Mutating a nanobody against an Arcanobacterium YdhG-like protein

A phenylalanine on a helix near the C-terminus marked the binding site on the target, a YdhG-like domain-containing protein from Arcanobacterium. Other aromatic rings and several glutamates lay around it.

Target sequence: MRIGPACSFGKPITVQQFLRRLPHTIASDATELAHIFREVTGHEPIMWGPAIVGYGETKPGVKPDCLCDGLEVGFAVRPNRIFLYLRRYTSYYEEFATRLGNVHCGRTCISFASLADVDRAVLRELLAFAWHE

Starting nanobody: EVQLVESGGGVVQPGGSLRLSCAASGFTSSIKIMYWYRQAAGIERELIARIVNSSYIDYVDSVKGRFTISRDNSENTMYLQMNSLRAEDTGLYYCAKLSYNPATGKVEKIWGQGTLVTVSS

Predicted starting complex, target first:
């Protein structure tokens, strides 16, 4: 696993430790999101570097557009914003943008300030599609 | 409930053209990706073209420049324009589309019944 030392921006901790250290306002969203990813993927999450909650591992020779070599899907938590890591650039998922809610679609990642801005059913569908291929 | 219906197959001489259609109905998800596959006798189905959206369309090398995938404005009907047809293009052509089942949380590929294309002298 890598892209530069393994998406490594710092020392790894457990996902539970990471979630406990988040500010209250984003910790609830990140915890719920972690459960949604777990339900869709059937995998337990692990930390990829200091801020990425990741699910699954890619097969050798298959690399996601959105970077961490070996990571299938996941999300990053930053102050006031959560970033979705999916397998393709955001243009691949553009059909979800108008139905997903109040989200920002950068080139590589979809992001949002709060899960309250996101339609959960559309999110689950997006994750299932991304996980499928 | 969900359905895909192909049409437009037929018999054509080498160098000729055909336009296939695939009409989708009953799909309610945000997943819009659709595919064309073909199957020659005794061979497994092969993906030949897919359309994810207007920004992402793929073809296998053997059909690039000859086949064009497109969709109508509703995105419920997909087309395959096949030009410069060759004998090796003979086969059963299927469309496929992903369907999301929110009750199971699973994505499945739904297939049409196929339309036959015969390229012969």
């Amino acid at each position: 696993m890598r892209i530069g030392p393994a998406c490594s921006f710092g020392k790894p901790i457990t996902v539970q430790q990471f979630l406990r250290r988040l500010p209250h306002t984003i910790a609830s969203d990140a915890t719920e999101l972690a459960h949604i990813f777990r339900e869709v993927t059937g995998h337990e999450p692990i930390m990829w570097g200091p801020a990425i909650v990741g699910y699954g591992e890619t097969k050798p020779g298959v690399k996601p557009d959105c970077l961490c070599d070996g990571l299938e899907v996941g999300f990053a938590v930053r102050p006031n914003r959560i970033f979705l890591y999916l397998r393709r650039y955001t243009s691949y998922y553009e059909e979800f943008a108008t139905r997903l809610g109040n989200v920002h679609c950068g080139r590589t990642c979809i992001s949002f300030a709060s899960l309250a801005d996101v339609d959960r059913a559309v999110l689950r569908e997006l994750l299932a599609f991304a996980w499928h291929e | 409930e969900v359905q895909l219906v192909e049409s437009g197959g037929g018999v054509v001489q080498p160098g000729g053209s055909l336009r296939l259609s695939c009409a989708a109905s009953g799909f309610t998800s945000s997943i819009k990706i659709m595919y064309w596959y073909r199957q020659a006798a005794g061979i497994e189905r092969e993906l030949i073209a897919r359309i994810v959206n207007s920004s992402y369309i793929d073809y296998v090398d053997s059909v690039k420049g000859r086949f064009t995938i497109s969709r109508d404005n509703s995105e419920n009907t997909m087309y395959l324009q096949m030009n410069s047809l060759r004998a090796e293009d003979t086969g059963l052509y299927y469309c496929a589309k992903l369907s999301y089942n929110p009750a199971t949380g699973k994505v499945e590929k739904i297939w049409g019944q196929g339309t036959l294309v015969t390229v012969s002298s």

All structures and binding changes described here came from a computational assessment of predicted interfaces, and none was measured. Residues are numbered sequentially along each chain, without an antibody scheme.

That phenylalanine, F129, initially met the binder's I31 and I33 from CDR1 and L98 from CDR3, while CDR2 gathered around target Y92. Each candidate was made by mutating the best binder so far, called the reference, and was then compared with it.

Candidate 1. R50->I, in CDR2, was predicted to weaken binding to the target greatly. The arginine had hydrogen-bonded to target Y92 while lying near the similarly charged target R88. Isoleucine removed that potential repulsion but could not supply the bond, and the variant could not be placed reliably. The arginine's polar contact may have been worth more than the repulsion cost.

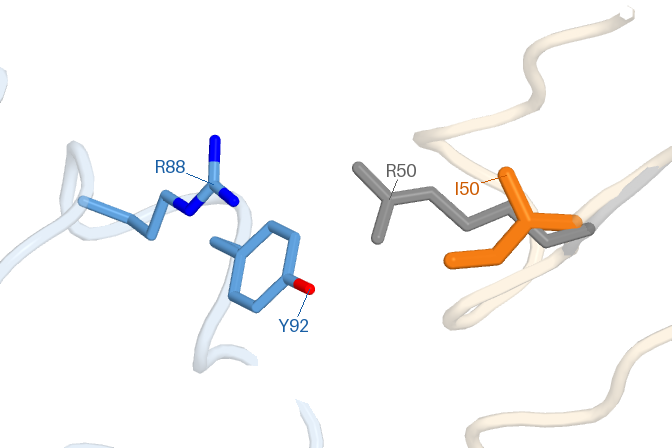
R50->I is overlaid on the reference pose, with the old side chain in gray, the new one in orange and target R88 and Y92 in blue. Each close-up shows one of several predicted models, with close polar atoms joined by dashes; only those that persist from model to model count as bonds in the text.

Candidate 2. With S29->F/S30->T/S55->R, the complex was expected to be far less stable. In CDR1, S29 had hydrogen-bonded to target E125, while S30 touched target F96, bonded to target R99 and also made a backbone hydrogen bond with E125. S55 in CDR2 had only grazed target E94. No dependable pose emerged. Phenylalanine lacked the hydroxyl of S29, but its share of the loss could not be separated.

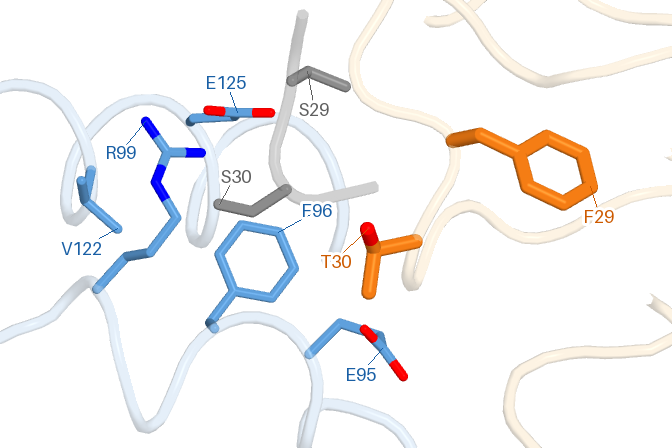
S29->F/S30->T is overlaid on the reference pose beside target E95, F96, R99, V122 and E125.

Candidate 3. Relative to the reference, N53->H sharply lowered predicted affinity. This CDR2 asparagine had hydrogen-bonded to the backbone of target S91 and rested against target E94. A backbone partner has little freedom to adjust, so the larger ring may have missed the geometry that suited the amide, although the variant's placement was too uncertain to confirm this.

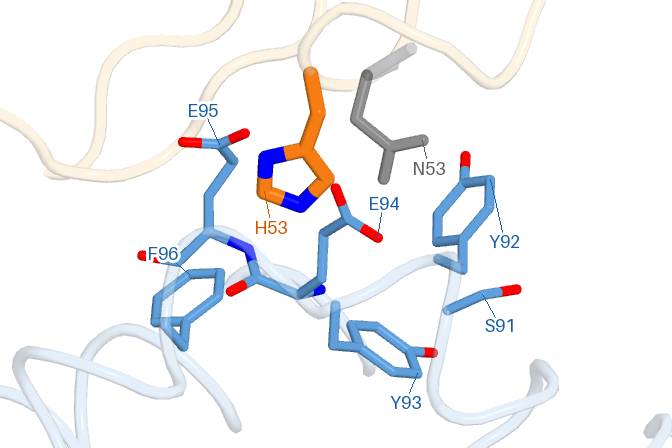
N53->H is superimposed on the reference pose along target residues S91 to F96.

Candidate 4. The S30->T variant was predicted to bind far less avidly than the reference, and it found no clear binding orientation. This mutation from candidate 2 was therefore damaging even alone. Threonine kept the hydroxyl, which suggested that its extra methyl group crowded the space among target F96, R99 and E125 or disturbed the loop backbone.

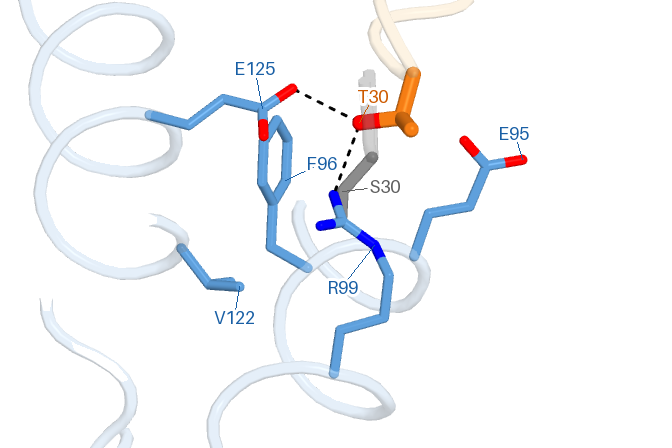
S30->T is shown with target E95, F96, R99, V122 and E125.

Candidate 5. Modelled binding after V107->A was much worse than that of the reference. The CDR3 valine had lain against target A128 and H132, one helical turn apart. Trimming it to alanine probably left that surface poorly covered, though there was no trustworthy pose in which to check.

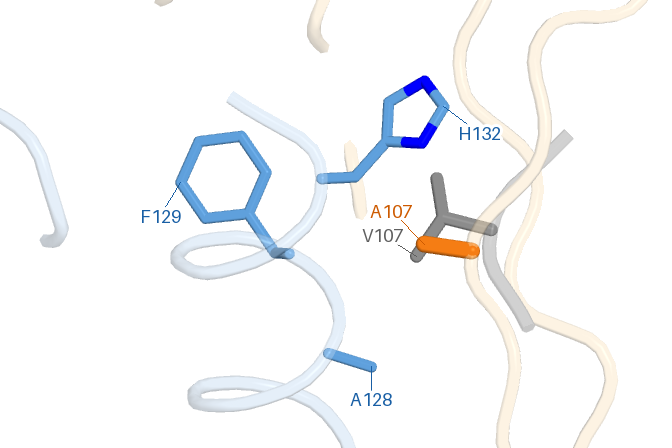
V107->A is shown beside target A128, F129 and H132.

Candidate 6. Between the reference and the S29->I/N53->Q/Y56->H variant, the better predicted binder was the reference, by a wide margin. The mutations removed the hydroxyl bonded to target E125, lengthened the amide that reached the backbone of target S91, and shrank the CDR2 ring lying against target Y92. Any of these could have contributed, and the new contacts remained unresolved.

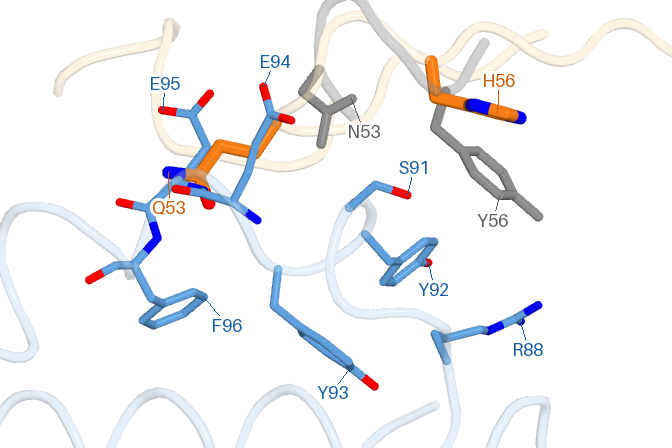
N53->Q/Y56->H is overlaid on the reference pose near target R88, S91, Y92 and E94.

Candidate 7. V107->H was computed to weaken binding severely, leaving the binder without a convincing placement. A larger, more polar ring thus failed to replace valine against target A128 and H132, as the smaller alanine had. Together, the two results suggested a preference for a compact, branched hydrophobic group.

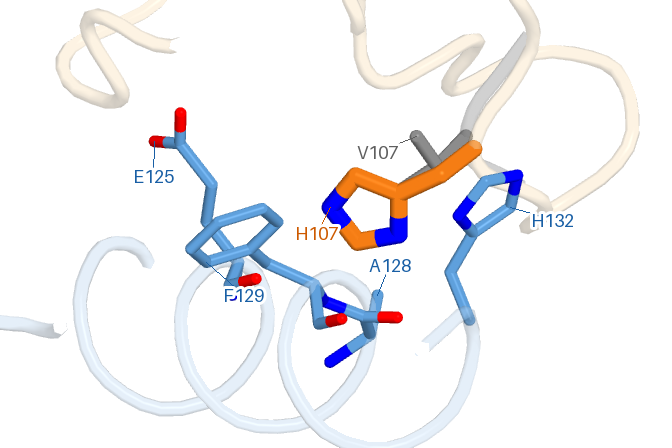
V107->H is superimposed on the reference pose with target E125, A128, F129 and H132.

Candidate 8. Once the binder acquired K32->H/I33->T/S99->Y, the complex was expected to be more stable, and this variant became the reference. In CDR1, H32 leaned on target E95 as lysine had, while T33 traded isoleucine's packing against target F129 for faint contact with F129 and E133. Binder position 99, in CDR3, had no persistent target contact before or after, and binder I31 lost its backbone hydrogen bond with target E125. These changes did not explain the gain, and no single mutation could be credited.

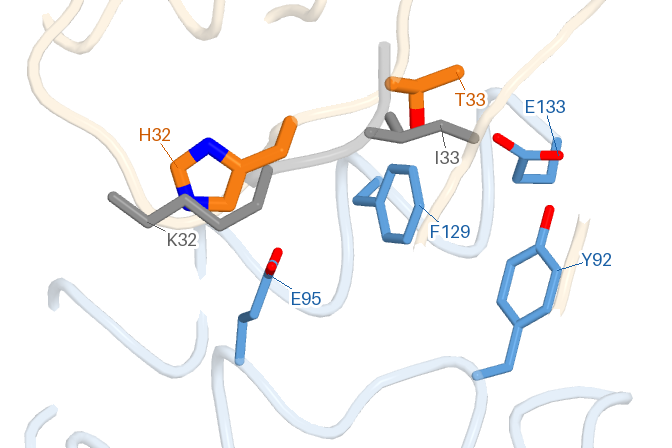
K32->H/I33->T is shown with target Y92, E95, F129 and E133.

Candidate 9. Against the new reference, S30->K/N53->W/V107->H lowered predicted affinity steeply, and no reliable complex was obtained. Larger residues entered all three loops, where S30 had bonded to target R99 and E125, N53 had bonded to the backbone of target S91, and V107 had covered target A128 and H132. Each position had already proved sensitive alone, so several disruptions may have added up.

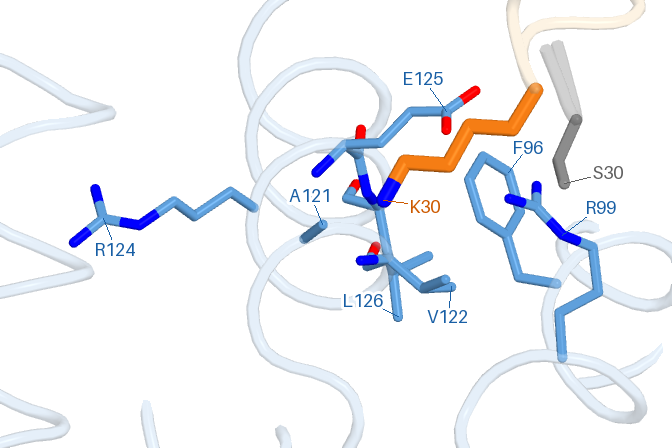
S30->K is overlaid on the reference pose among target residues including F96, R99, A121 and E125.

Candidate 10. The T33->E variant was predicted to bind about as well as the reference, which was retained. Where threonine had hardly reached the target, glutamate hydrogen-bonded to its Y92 and lay against its F129. It also brought a negative charge close to target E133, and binder R50 lost the salt bridge it made with E133 in the reference. The added contacts and the electrostatic cost plausibly cancelled.

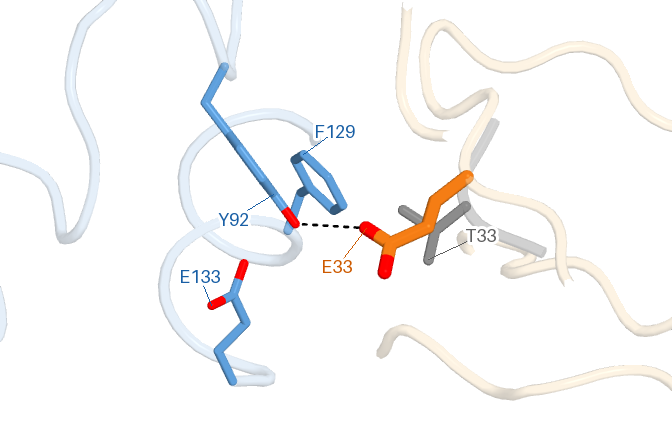
T33->E is shown beside target Y92, F129 and E133.

Candidate 11. Computed binding after G105->L was better than that of the reference. The CDR3 glycine had merely brushed target A128, whereas leucine reached target E39, V40 and R124. Valine and the carbon stems of glutamate and arginine can all offer nonpolar surface, so burying this additional patch was the likely source of the gain. L105 joined H32, T33 and Y99 in the new reference.

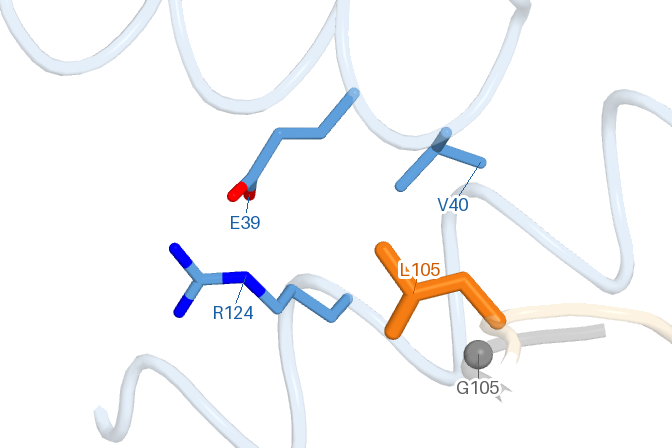
G105->L is shown with target E39, V40 and R124.

Candidate 12. Of the reference and the H32->R/Y99->S/L105->G variant, the reference was by far the better predicted binder. Returning to glycine removed the side chain that met target E39, V40 and R124, which probably accounted for part of the loss. Arginine might have paired with target E95, which histidine had touched, but the variant had no settled pose. Its effect could not be separated from that of the two reversions.

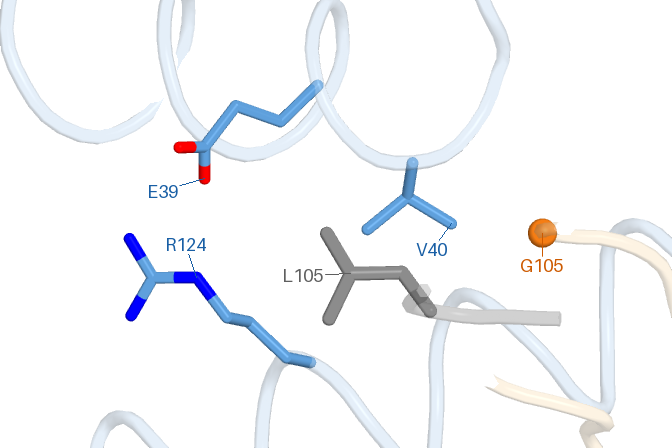
L105->G is superimposed on the reference pose beside target E39, V40 and R124.

Candidate 13. V107->A, now made in the binder carrying H32, T33, Y99 and L105, was predicted to weaken binding. The drop was plain, though less severe than in candidate 5. This time a pose survived, with alanine only skimming target A128 and H132 where valine had fitted against them. The mutations gained since then may have cushioned the loss of packing.

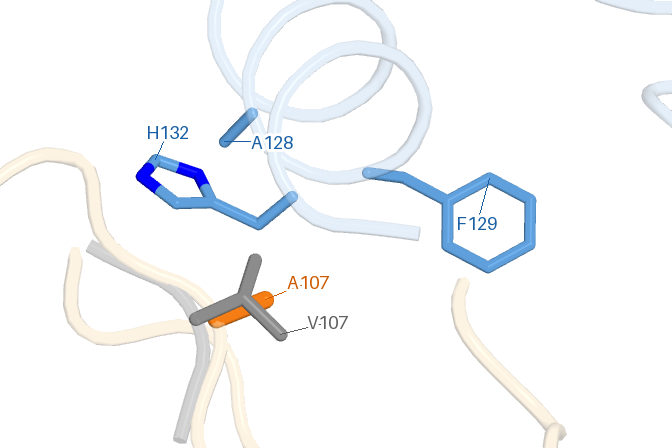
V107->A is shown next to target A128, F129 and H132.

Candidate 14. With L98->H in CDR3, the complex was expected to be much less stable. Leucine had nestled against the rings of target F129 and H132, but histidine made only glancing contact with target F129 and E133. Elsewhere, binder S30 lost its packing against target R99, and binder R50 its hydrogen bond to target Y92. The leucine's hydrophobic fit therefore seemed to help seat the other loops too.

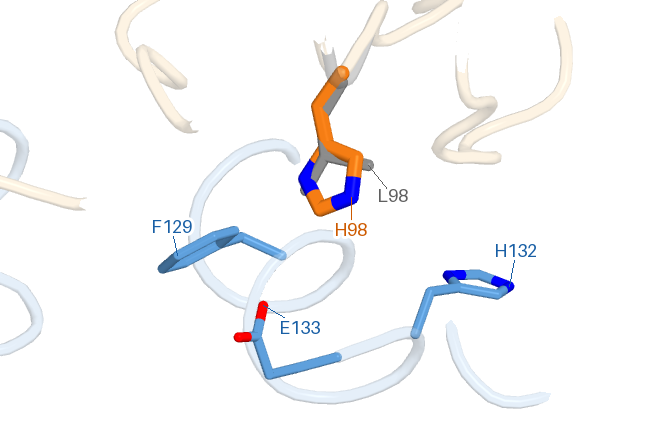
L98->H is shown with target F129, H132 and E133.

Candidate 15. With the reference as the baseline, V107->W greatly lowered computed affinity. Tryptophan offered target A128 and H132 much more nonpolar surface than valine, yet yielded no credible bound arrangement. The space against this helix was probably too shallow for so large a ring.

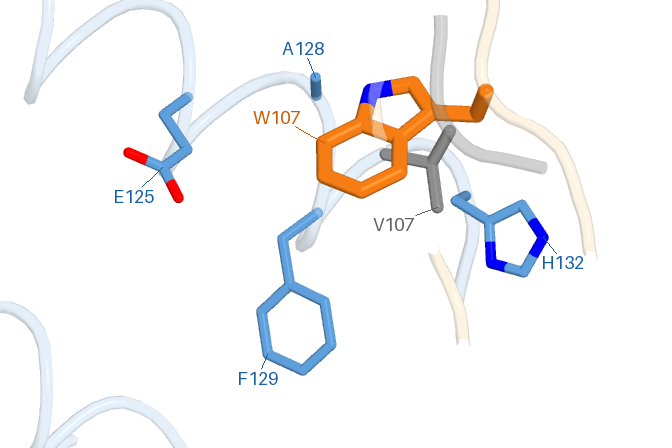
V107->W is overlaid on the reference pose near target E125, A128, F129 and H132.

Candidate 16. The V52->Y variant was expected to bind far less avidly than the reference. The CDR2 tyrosine kept valine's contact with target Y92 and added one with target F129. However, binder S30 and H32 lost their packing against target R99 and E95, respectively, and binder R50 lost its bond to Y92. The bulky ring appeared to gain its contact by displacing other parts of the interface.

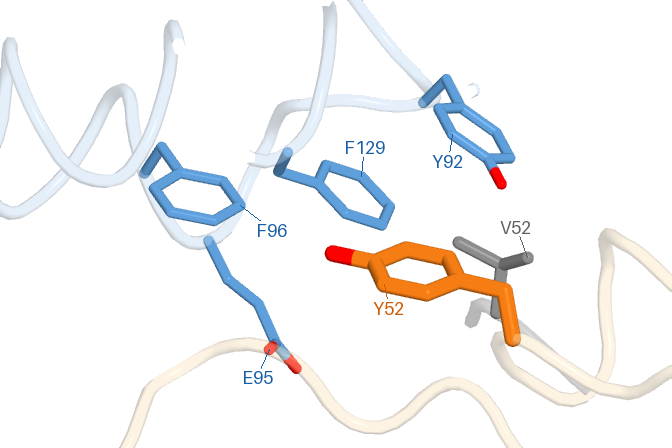
V52->Y is shown among target Y92, E95, F96 and F129.

Candidate 17. Predicted binding after V107->Y was far worse than that of the reference. As with histidine and tryptophan, putting a ring where valine had met target A128 and H132 left the binder's position uncertain. Since alanine had also lost ground, a close match of size and shape was the simplest explanation.

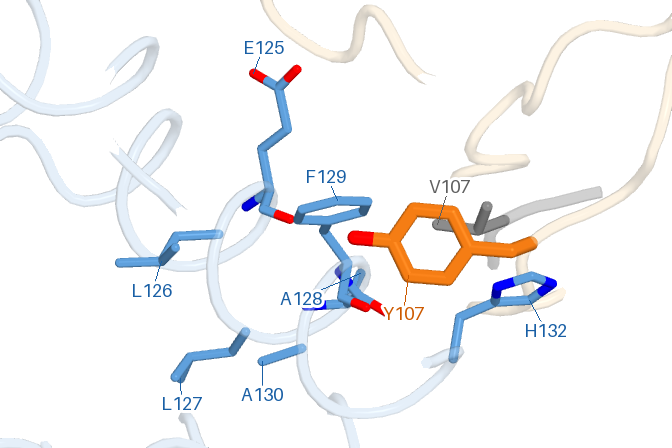
V107->Y is superimposed on the reference pose beside target residues including E125, A128, F129 and H132.

Candidate 18. Between the reference and the L98->N variant, the prediction strongly favored the reference. The small polar amide gave up leucine's packing against target F129 and H132 and made no lasting contact of its own. As with histidine here, binder S30 no longer rested against target R99, and binder R50 no longer bonded to target Y92. Both results pointed to a need for a nonpolar side chain against these rings.

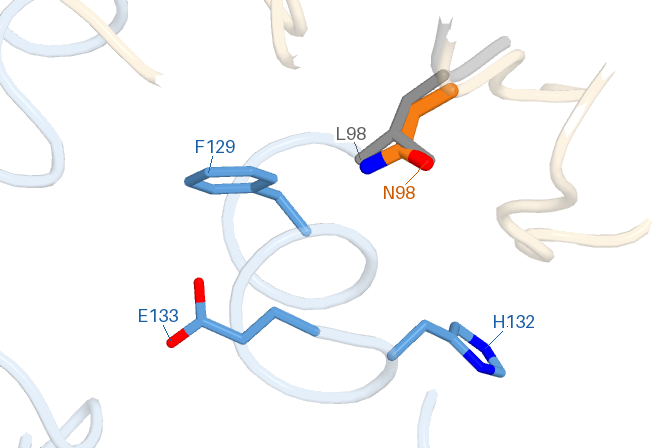
L98->N is shown beside target F129, H132 and E133.

The best design overall was candidate 11, which carried K32->H/I33->T/S99->Y/G105->L. It was predicted to bind far better than the starting nanobody, and its interface was modelled with confidence.

Final nanobody: EVQLVESGGGVVQPGGSLRLSCAASGFTSSIHTMYWYRQAAGIERELIARIVNSSYIDYVDSVKGRFTISRDNSENTMYLQMNSLRAEDTGLYYCAKLYYNPATLKVEKIWGQGTLVTVSS

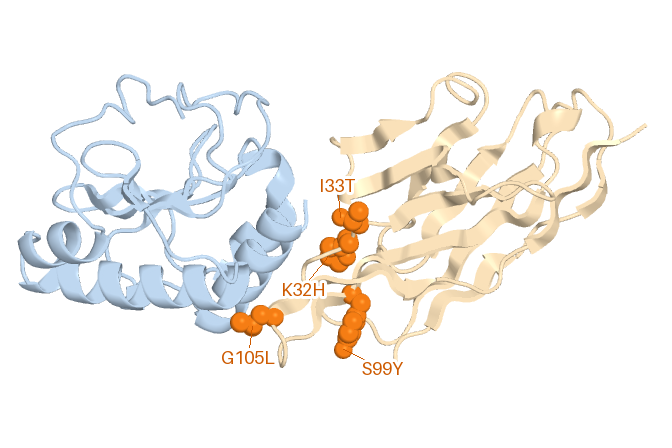
The whole final complex is shown with the target in pale blue, the binder in pale orange and the side chains that differ from the start as orange spheres.

Along the target helix bearing F129, the predictions favored well-fitted aliphatic side chains from CDR3: leucine at 98 against target F129 and H132, and valine at 107 against target A128 and H132. Leucine at binder position 105 extended the interface to target E39, V40 and R124, and gave the only gain traced to a single mutation. Binder I31 and Y100 also lay along this helix but were never varied.

Elsewhere, the predictions favored keeping precise polar contacts: binder S30 with target R99 and E125, binder N53 with the backbone of target S91 and Y92, and binder R50 with target Y92 and E133. The binder's compact V52 suited the space beside target Y92. Binder S29 and Y56 hydrogen-bonded to target E125 and S91, respectively, but were changed only in combinations. Likewise, the binder's H32, T33 and Y99 were supported only as a set.

The predictions argued against polar replacements at binder position 98, alanine or rings at 107, extra bulk at 30, 52 or 53, and giving up the arginine at 50. An acid at binder position 33, near target E133, brought no net benefit. Overall, they favored reaching additional target surface from CDR3 while leaving the existing contacts in place.